Researcher: The target is an HTH domain-containing protein from Chloroflexota, possibly a single domain of it: MFGNKQRKQERLQEIAEVLQQHEAISQAALARQLQMNRATLHKDLADLEKAGILLAEDDAGRLSLFSWRRRR

The starting antibody Fv, with heavy chain (HC) and light chain (LC) each numbered sequentially, is: VH: EVKLQESGGGLVQPGGSMKLSCVASGFDFGDYVMSWVRQSPEKGLEWVAEIFVQFLNYATHYAESVKGKFIISRDDSKSRLYLQMNSLRAEDTGIYYCVLLTADKGWQFYWGQGTSVTVSS VL: DIQLTQSPAFMAASPGEKVTITCSVSSSVRTKFFHWYQQKSETSPKPWIYGASNLASGVPVRFSGSGSGTSYSLTISSMEAEDAATYYCQQIYDGLWTFGGGTKLEIK

Modelled complex:
């Protein structure tokens, strides 16, 4: 129905939204919350950074959006 | 080949307004976060603003020094980035660059050649 | 509020001399987000070293970068006339881009 690009963009948007809801989240927990396999998530995270949407990783390997934050 | 070309700079009086434009080619413009960076002798290189892609609702972020004065925007159908600058002051004088940062094939930083903005009475 | 302090602000070197430029960062950052630029008069900055130690395309192998945490350096093993330029360090922290004040390097 829709093109593959639009479906990928919707998935990237969902990933970014979940990342914005957490101060930090493991890649495993992120995959569980999104109901995604880990390999697909890994590639999608790289595609976010390719687009300039940067990710931070803490010492435990947990992810966050590299933040300009003033959350509200 | 990635190309970025800025235009719209010039001389403006304090309190005035000016709109910068950047035309992009050689990549799928709508898929990338775009930024403005400026350079002046007194403050050096200074990040100004960024604008995200459509699937992130074109979210924008600004340096504190320009918040409330500048408005970044984009037109993906024309592959153009814009910077509306209002309430200009002498400290806004500088060369304004359109910048693409991507992590594709390592960290790739593409800068235009810049457009000069002078705020002077 | 991250501050980058480059040292020295100005330096001259003879052909063949080893050159080291430093950049101190007020809070520890990941090397992935630390970069160097070269800028010659009246041109835009060029990406030079990214992720602290990776040479950008076309950068001569006499350049190298090193460092981690709060201390970073750019080294030229043997100065050449074409290396005369201003060098800027940069980091991206918390989504903000911050640049050092620059090191102007001249040839003697």
């Amino acid at each position: 129905m829709f093109g593959n690009k639009q479906r990928k963009q919707e998935r990237l948007q969902e990933i970014a939204e979940v990342l914005q809801q957490h101060e930090a989240i493991s890649q495993a927990a992120l995959a569980r919350q999104l109901q995604m396999n880990r390999a697909t998530l890994h590639k999608d995270l790289a595609d976010l950074e390719k687009a300039g949407i940067l990710l931070a990783e803490d010492d435990a390997g947990r992810l966050s959006l590299f933040s300009w934050r003033r959350r509200r | 080949e990635v190309k970025l070309q800025e235009s719209g700079g010039g001389l403006v009086q304090p309190g005035g307004s000016m709109k910068l434009s950047c035309v992009a080619s050689g990549f799928d413009f709508g898929d990338y976060v775009m930024s403005w960076v400026r350079q002046s002798p007194e403050k050096g290189l200074e990040w100004v603003a960024e604008i995200f892609v459509q699937f992130l609702n074109y979210a924008t972020h600004y340096a504190e020094s320009v918040k409330g004065k500048f408005i970044i925007s984009r037109d993906d159908s024309k592959s153009r980035l814009y910077l509306q600058m209002n309430s200009l002051r002498a400290e806004d004088t500088g060369i304004y660059y359109c910048v693409l940062l991507t992590a594709d094939k390592g960290w790739q930083f593409y800068w235009g050649q810049g457009t000069s903005v002078t705020v002077s009475s | 509020d991250i501050q980058l302090t480059q040292s020295p602000a100005f330096m001259a070197a003879s052909p063949g001399e080893k050159v080291t430029i430093t950049c101190s960062v007020s809070s520890s950052v990941r090397t992935k987000f630390f970069h160097w630029y070269q800028q010659k008069s009246e041109t835009s900055p060029k990406p030079w070293i990214y992720g602290a130690s990776n040479l950008a395309s076309g950068v001569p192998v006499r350049f190298s970068g090193s460092g981690s945490g709060t201390s970073y350096s750019l080294t030229i093993s043997s100065m050449e006339a074409e290396d005369a330029a201003t060098y800027y360090c940069q980091q991206i922290y918390d989504g903000l881009w911050t640049f050092g004040g620059g090191t102007k390097l001249e040839i003697k």

Modeller: Every structure and outcome here comes from computation, and none from measured binding.

Researcher: The first step puts tyrosine in place of HC Leu101, which grazes target Gly52 and Leu54, and glutamate in place of LC Arg30, which hydrogen-bonds to the backbone of target Glu57 and Asp58. Which is predicted to bind more tightly, this variant or the start?

Modeller: The variant, which becomes the reference. HC Tyr101 packs against target Gly52 and Leu54, and LC Phe33 also reaches that leucine. LC Glu30 keeps only the bond to Glu57. Better coverage of the target's loop may explain the gain, but the mutations aren't separated.

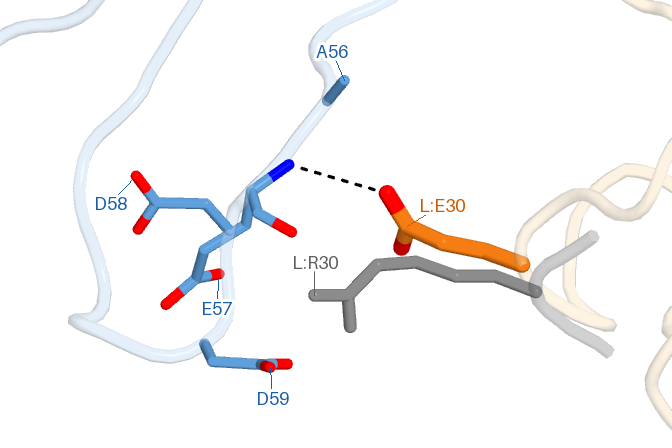
Glutamate in place of LC Arg30 near target Glu57 and Asp58, with the old side chain gray, the new one orange and target residues blue. In every panel, a dashed line is a polar contact in that particular model; the text counts only contacts that most of the models share.

Researcher: Next is valine in place of HC Ala103, in CDR-H3. The alanine rests on target Glu49 and shares a backbone hydrogen bond with it. Predicted gain, loss or no change?

Modeller: A large gain, so this is the new reference. HC Val103 keeps those contacts and extends the backbone bonding to target Lys50. Its compact, branched side chain probably steadies the loop against the end of that helix.

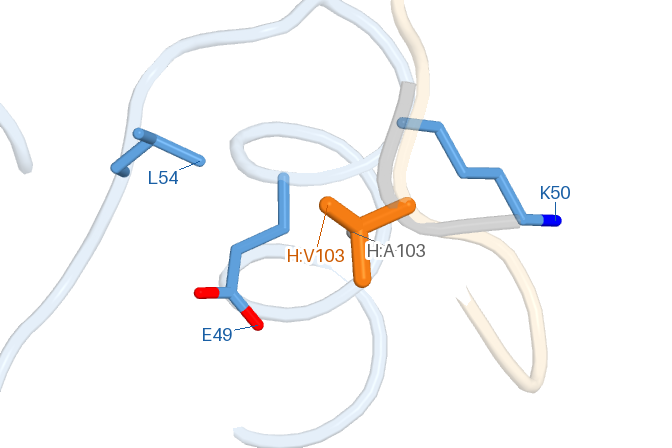
Valine in place of HC Ala103, beside target Glu49, Lys50 and Leu54.

Researcher: Does tryptophan in place of HC Val103, with its backbone bonds to target Glu49 and Lys50, sacrifice predicted binding strength?

Modeller: Yes, it does. The tryptophan only brushes those residues, the backbone bonds disappear, and HC Asp104 comes off target Lys50. The ring seems too bulky to let the loop sit close.

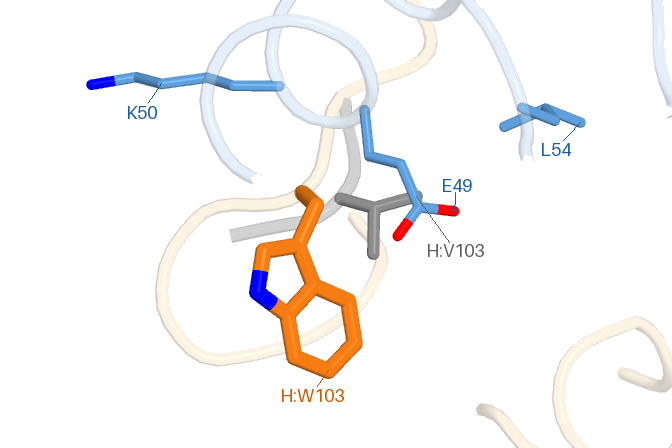
Tryptophan in place of HC Val103, with target Glu49, Lys50 and Leu54.

Researcher: Take isoleucine in place of LC Leu96, a CDR-L3 residue with no lasting target contact. True or false: it would outperform the reference in predicted binding.

Modeller: False, they would roughly tie, and the reference stays. Isoleucine makes no lasting contact either, so the target probably has little way to distinguish them.

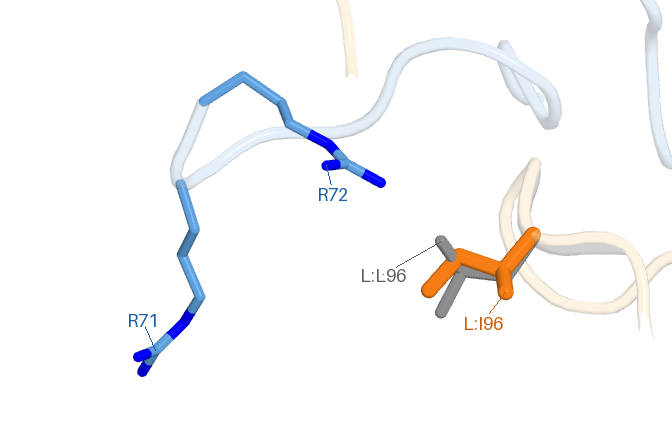
Isoleucine in place of LC Leu96, with target Arg71 and Arg72.

Researcher: Now methionine in place of HC Val103, which sits against target Glu49 and bonds to the backbone there and at Lys50. Which version is expected to bind more tightly?

Modeller: The reference. Methionine retains the packing and backbone bond at target Glu49 but loses the bond to Lys50. Being hydrophobic is apparently not enough, and a long, flexible side chain may brace the loop less well.

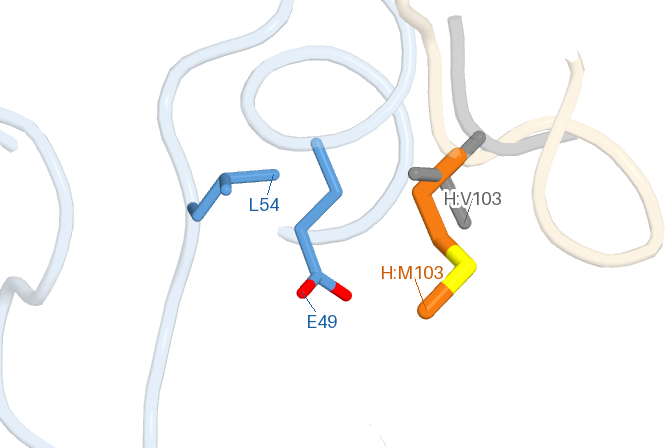
Methionine in place of HC Val103, near target Glu49 and Leu54.

Researcher: HC Thr102 hydrogen-bonds to the backbone of target Lys50. With glutamate in its place, is the prediction a gain, a loss or no change?

Modeller: A loss. Glutamate finds no stable partner. HC Val33 also switches its backbone bond from target Ala51 to Lys50, while HC Tyr32 leaves Ala51 and HC Phe52 slides from Ile53 to Gly52. Threonine's hydroxyl probably donates to a backbone carbonyl, which a carboxylate cannot do.

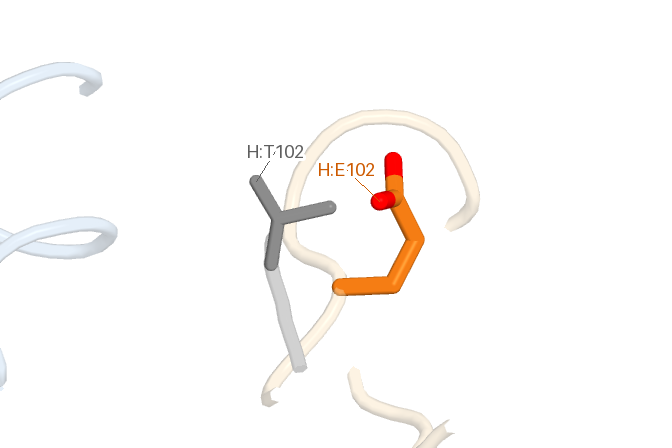
Glutamate in place of HC Thr102, with the old binder laid onto the new pose and no target residue close enough to draw.

Researcher: This step puts isoleucine in place of HC Val33, leucine in place of HC Phe55 and serine in place of LC Ile92. The valine bonds to target Ala51 and lies on Gly52. The phenylalanine contacts target Gln9, Leu12, Gln13, Leu48 and Ile53, and the isoleucine rests on target Leu54 and Phe66. Is predicted strength sacrificed?

Modeller: Yes, severely, and no reliable pose emerges. Shrinking side chains on separate hydrophobic patches could undo the fit, as could crowding near target Gly52. No single mutation can be blamed.

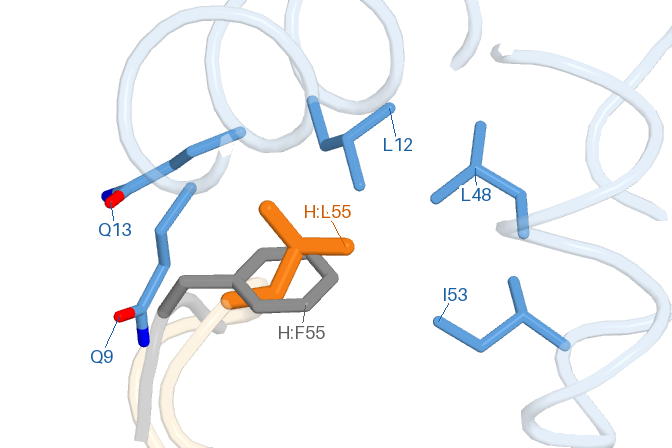
Leucine in place of HC Phe55, with target Gln9, Leu12, Gln13, Leu48 and Ile53.

Researcher: Consider serine in place of HC Asn57, which skims target Gln13, and aspartate in place of LC Gly95, which skims target Phe66 and Ser67. True or false: this would beat the reference in the predictions.

Modeller: False, it would underperform. HC Ser57 has no persistent contact, while LC Asp95 packs against target Ser67 and bonds to the backbone of Trp68. Those additions don't explain a loss. The same rearrangement around HC Val33 appears, however, and may outweigh them.

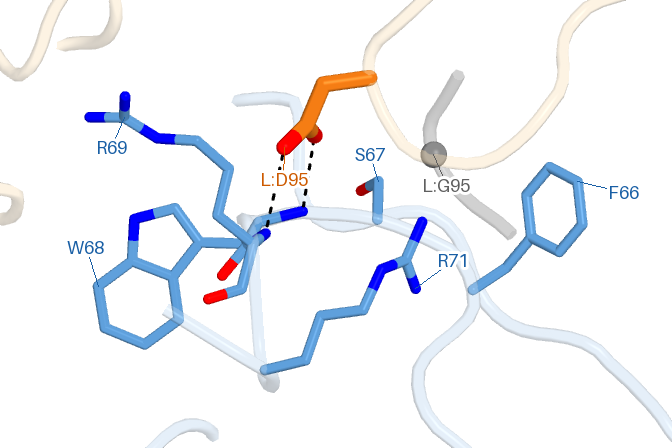
Aspartate in place of LC Gly95, beside target Phe66, Ser67, Trp68 and Arg69.

Researcher: What about aspartate in place of HC Thr102, the residue bonded to target Lys50's backbone? Which should bind more tightly?

Modeller: The reference is predicted to. Aspartate holds no contact, the pose shifts, HC Val33 again changes partner, and HC Phe55 loses target Ile53. Both acids fare worse despite the target's lysine, which suggests this position needs a hydrogen-bond donor more than an opposite charge.

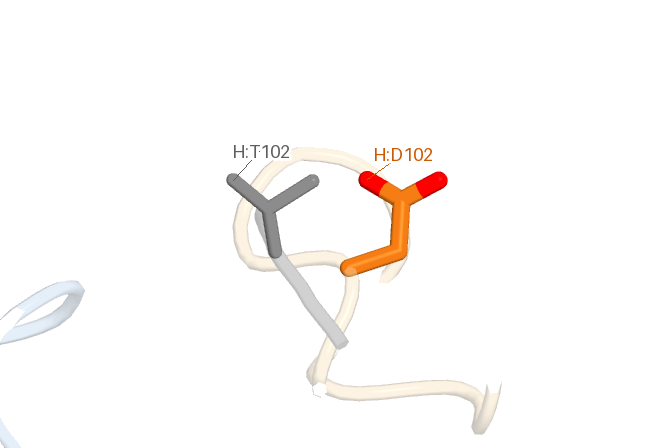
Aspartate in place of HC Thr102, with the old binder laid onto the new pose and no target residue near enough to show.

Researcher: Next come histidine in place of HC Tyr32, which lies against target Lys50 and Ala51, and arginine in place of HC Val103, backbone-bonded to target Glu49 and Lys50. Computed gain, loss or no change?

Modeller: Loss. HC Arg103 forms a salt bridge with target Glu49 but gives up the backbone bonds, and HC His32 packs only against Lys50. HC Asp28 loses its salt bridge to target Lys5, and HC Val33 switches partner again. Arginine is a plausible cause, given the other long side chains there, though it isn't isolated.

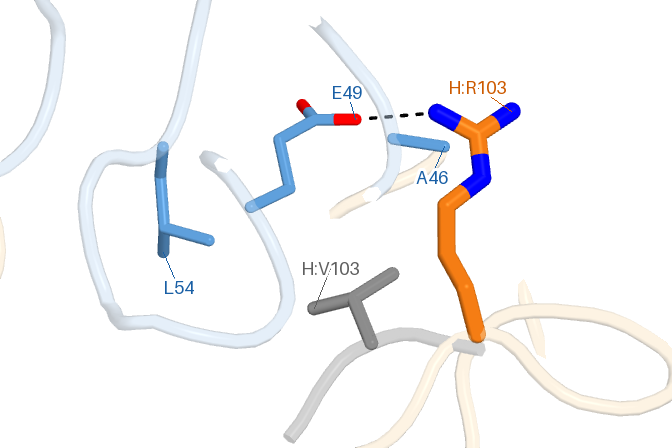
Arginine in place of HC Val103, with target Ala46, Glu49 and Leu54.

Researcher: Suppose we have glutamate in place of HC Tyr32, on target Lys50 and Ala51, and serine in place of HC Phe55, on the patch around target Leu12, Leu48 and Ile53. Does that cost predicted strength?

Modeller: Yes, a great deal, and the complex has no dependable pose. Serine is probably too small and polar to cover that patch. Both steps that replace HC Phe55 end this way, but both include other mutations.

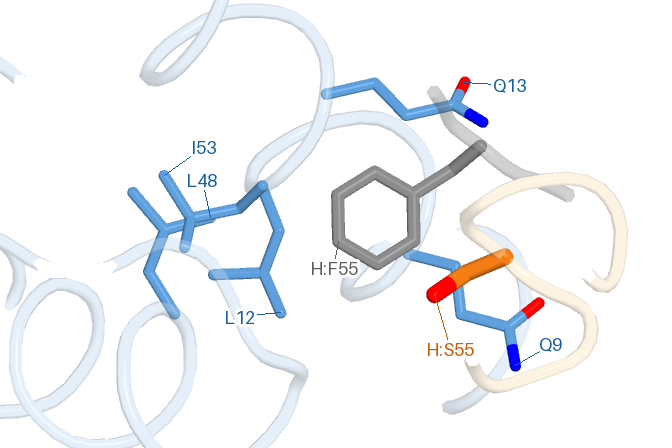
Serine in place of HC Phe55, with target Gln9, Leu12, Gln13, Leu48 and Ile53.

Researcher: Now glutamine in place of LC Ile92, which contacts target Leu54 and Phe66, and leucine in place of LC Gly95, lightly touching target Phe66 and Ser67. True or false: predicted binding would surpass the reference's.

Modeller: False, it would fall far short. LC Gln92 only grazes target Leu54 and Phe66, LC Leu95 just reaches target Arg69, and the rearrangement around HC Val33 returns. A polar amide may suit the hydrophobic surface poorly, or leucine may be too bulky beside the target's loop.

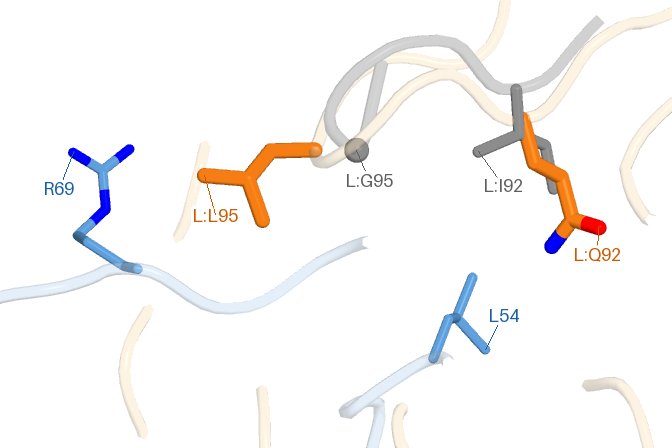
Leucine in place of LC Gly95 and glutamine in place of LC Ile92, with target Leu54 and Arg69 and the old binder laid onto the new pose.

Researcher: Take glutamine in place of HC Asp31, salt-bridged to target Lys5, with tyrosine in place of HC Thr102, bonded to target Lys50's backbone. Which design is modelled as the tighter binder?

Modeller: The reference, by a wide margin. Neutral HC Gln31 merely brushes target Lys5, Gln9 and Ala51. HC Tyr102 leans on Lys50 without the hydrogen bond, and HC Tyr101 comes off Gly52. Either lost polar contact could matter, and tyrosine's hydroxyl probably sits too far out to replace threonine's.

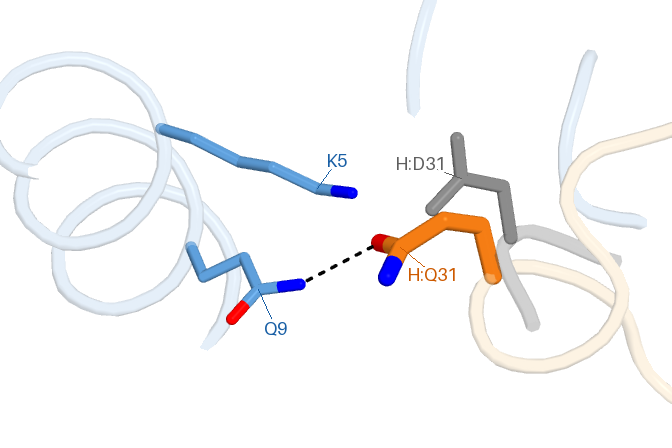
Glutamine in place of HC Asp31, near target Lys5 and Gln9.

Researcher: Then there is tyrosine in place of HC Phe52, which lies against target Ile53, Ser67 and Trp68, plus phenylalanine in place of LC Leu96, which has no regular contact. Predicted gain, loss or no change?

Modeller: Essentially no change, so neither is kept. HC Tyr52 preserves the packing and adds a hydrogen bond to target Ser67. LC Phe96 meets target Arg70, and LC Val29 meets Phe66. The contacts don't explain why these additions bring no benefit.

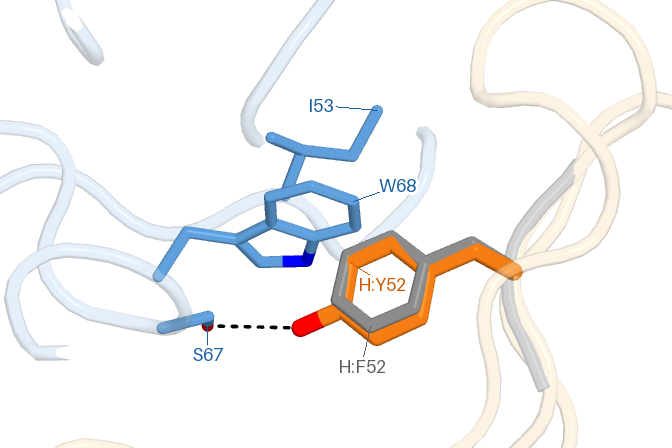
Tyrosine in place of HC Phe52, with target Ile53, Ser67 and Trp68.

Researcher: HC Asp28, in CDR-H1, forms a salt bridge with target Lys5. Does glutamate in its place sacrifice predicted strength?

Modeller: No, strength is about the same, and the reference stands. Glutamate hardly touches the lysine, so this particular bridge seems to contribute little.

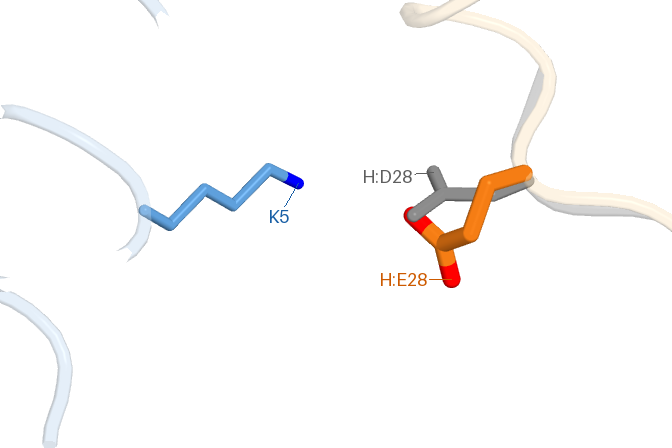
Glutamate in place of HC Asp28, near target Lys5.

Researcher: Consider histidine in place of HC Tyr32, on target Lys50 and Ala51, with phenylalanine in place of LC Tyr93 and serine in place of LC Gly95. Both LC residues skim target Phe66, and the glycine also skims Ser67. True or false: this is predicted to outperform the reference.

Modeller: True, and all three are carried forward. HC His32 hydrogen-bonds to target Lys50's backbone, while LC Phe93 remains peripheral. LC Ser95 makes a backbone bond with target Phe66, packs against Ser67 and bonds to Trp68's backbone. HC Asp28 loses its bridge, but HC Val33 stays on target Ala51. The new hydrogen bonds may help because the central fit survives, though credit can't be divided.

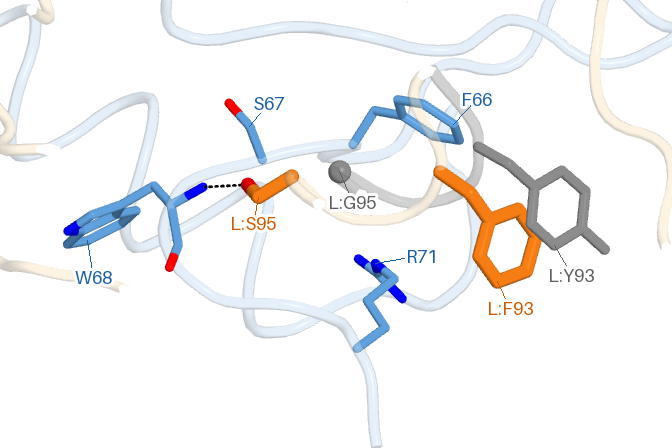
Serine in place of LC Gly95 and phenylalanine in place of LC Tyr93, with target Phe66, Ser67 and Trp68.

Researcher: Which design is best overall?

Modeller: That one, with a confidently modelled interface and predicted binding far better than the start's. It carries HC His32, Tyr101 and Val103, and LC Glu30, Phe93 and Ser95: VH: EVKLQESGGGLVQPGGSMKLSCVASGFDFGDHVMSWVRQSPEKGLEWVAEIFVQFLNYATHYAESVKGKFIISRDDSKSRLYLQMNSLRAEDTGIYYCVLYTVDKGWQFYWGQGTSVTVSS VL: DIQLTQSPAFMAASPGEKVTITCSVSSSVETKFFHWYQQKSETSPKPWIYGASNLASGVPVRFSGSGSGTSYSLTISSMEAEDAATYYCQQIFDSLWTFGGGTKLEIK

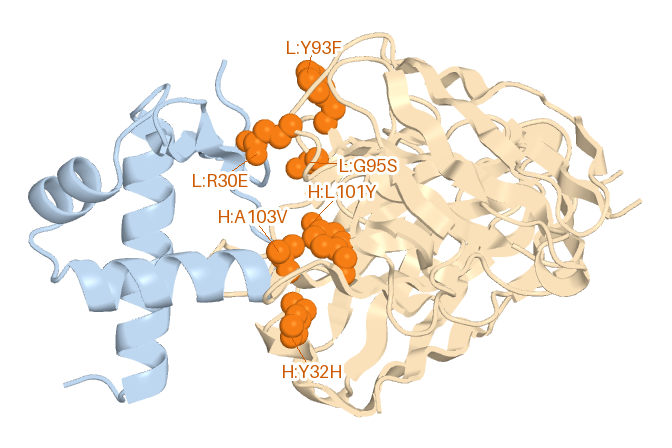
The final complex, with the target pale blue, the binder pale orange and side chains that differ from the start as orange spheres.

Researcher: So what does this target want from a binder?

Modeller: The predictions favor a close backbone fit along target Glu49 to Gly52. The clearest evidence supports compact, branched valine at HC 103 and threonine's short hydroxyl at HC 102. HC Val33 should stay bonded to target Ala51, since its switch to Lys50 accompanies several losses.

Evidence elsewhere comes from combined mutations. It favors aromatic HC Phe55 on target Leu12 and Leu48, HC Tyr101 over Gly52 and Leu54, and hydrophobic LC Ile92 near Leu54 and Phe66. The best design also has small, polar LC Ser95 along target Phe66 to Trp68, HC His32 bonded to Lys50, and acidic HC Asp31 facing Lys5.

The predictions argue against long or bulky residues at HC 103, acids at HC 102 and, less certainly, shrinking HC Phe55 or making LC Ile92 polar. Changes at HC 28 and LC 96 offer little, and extra side-chain contacts don't appear to repay lost backbone bonds.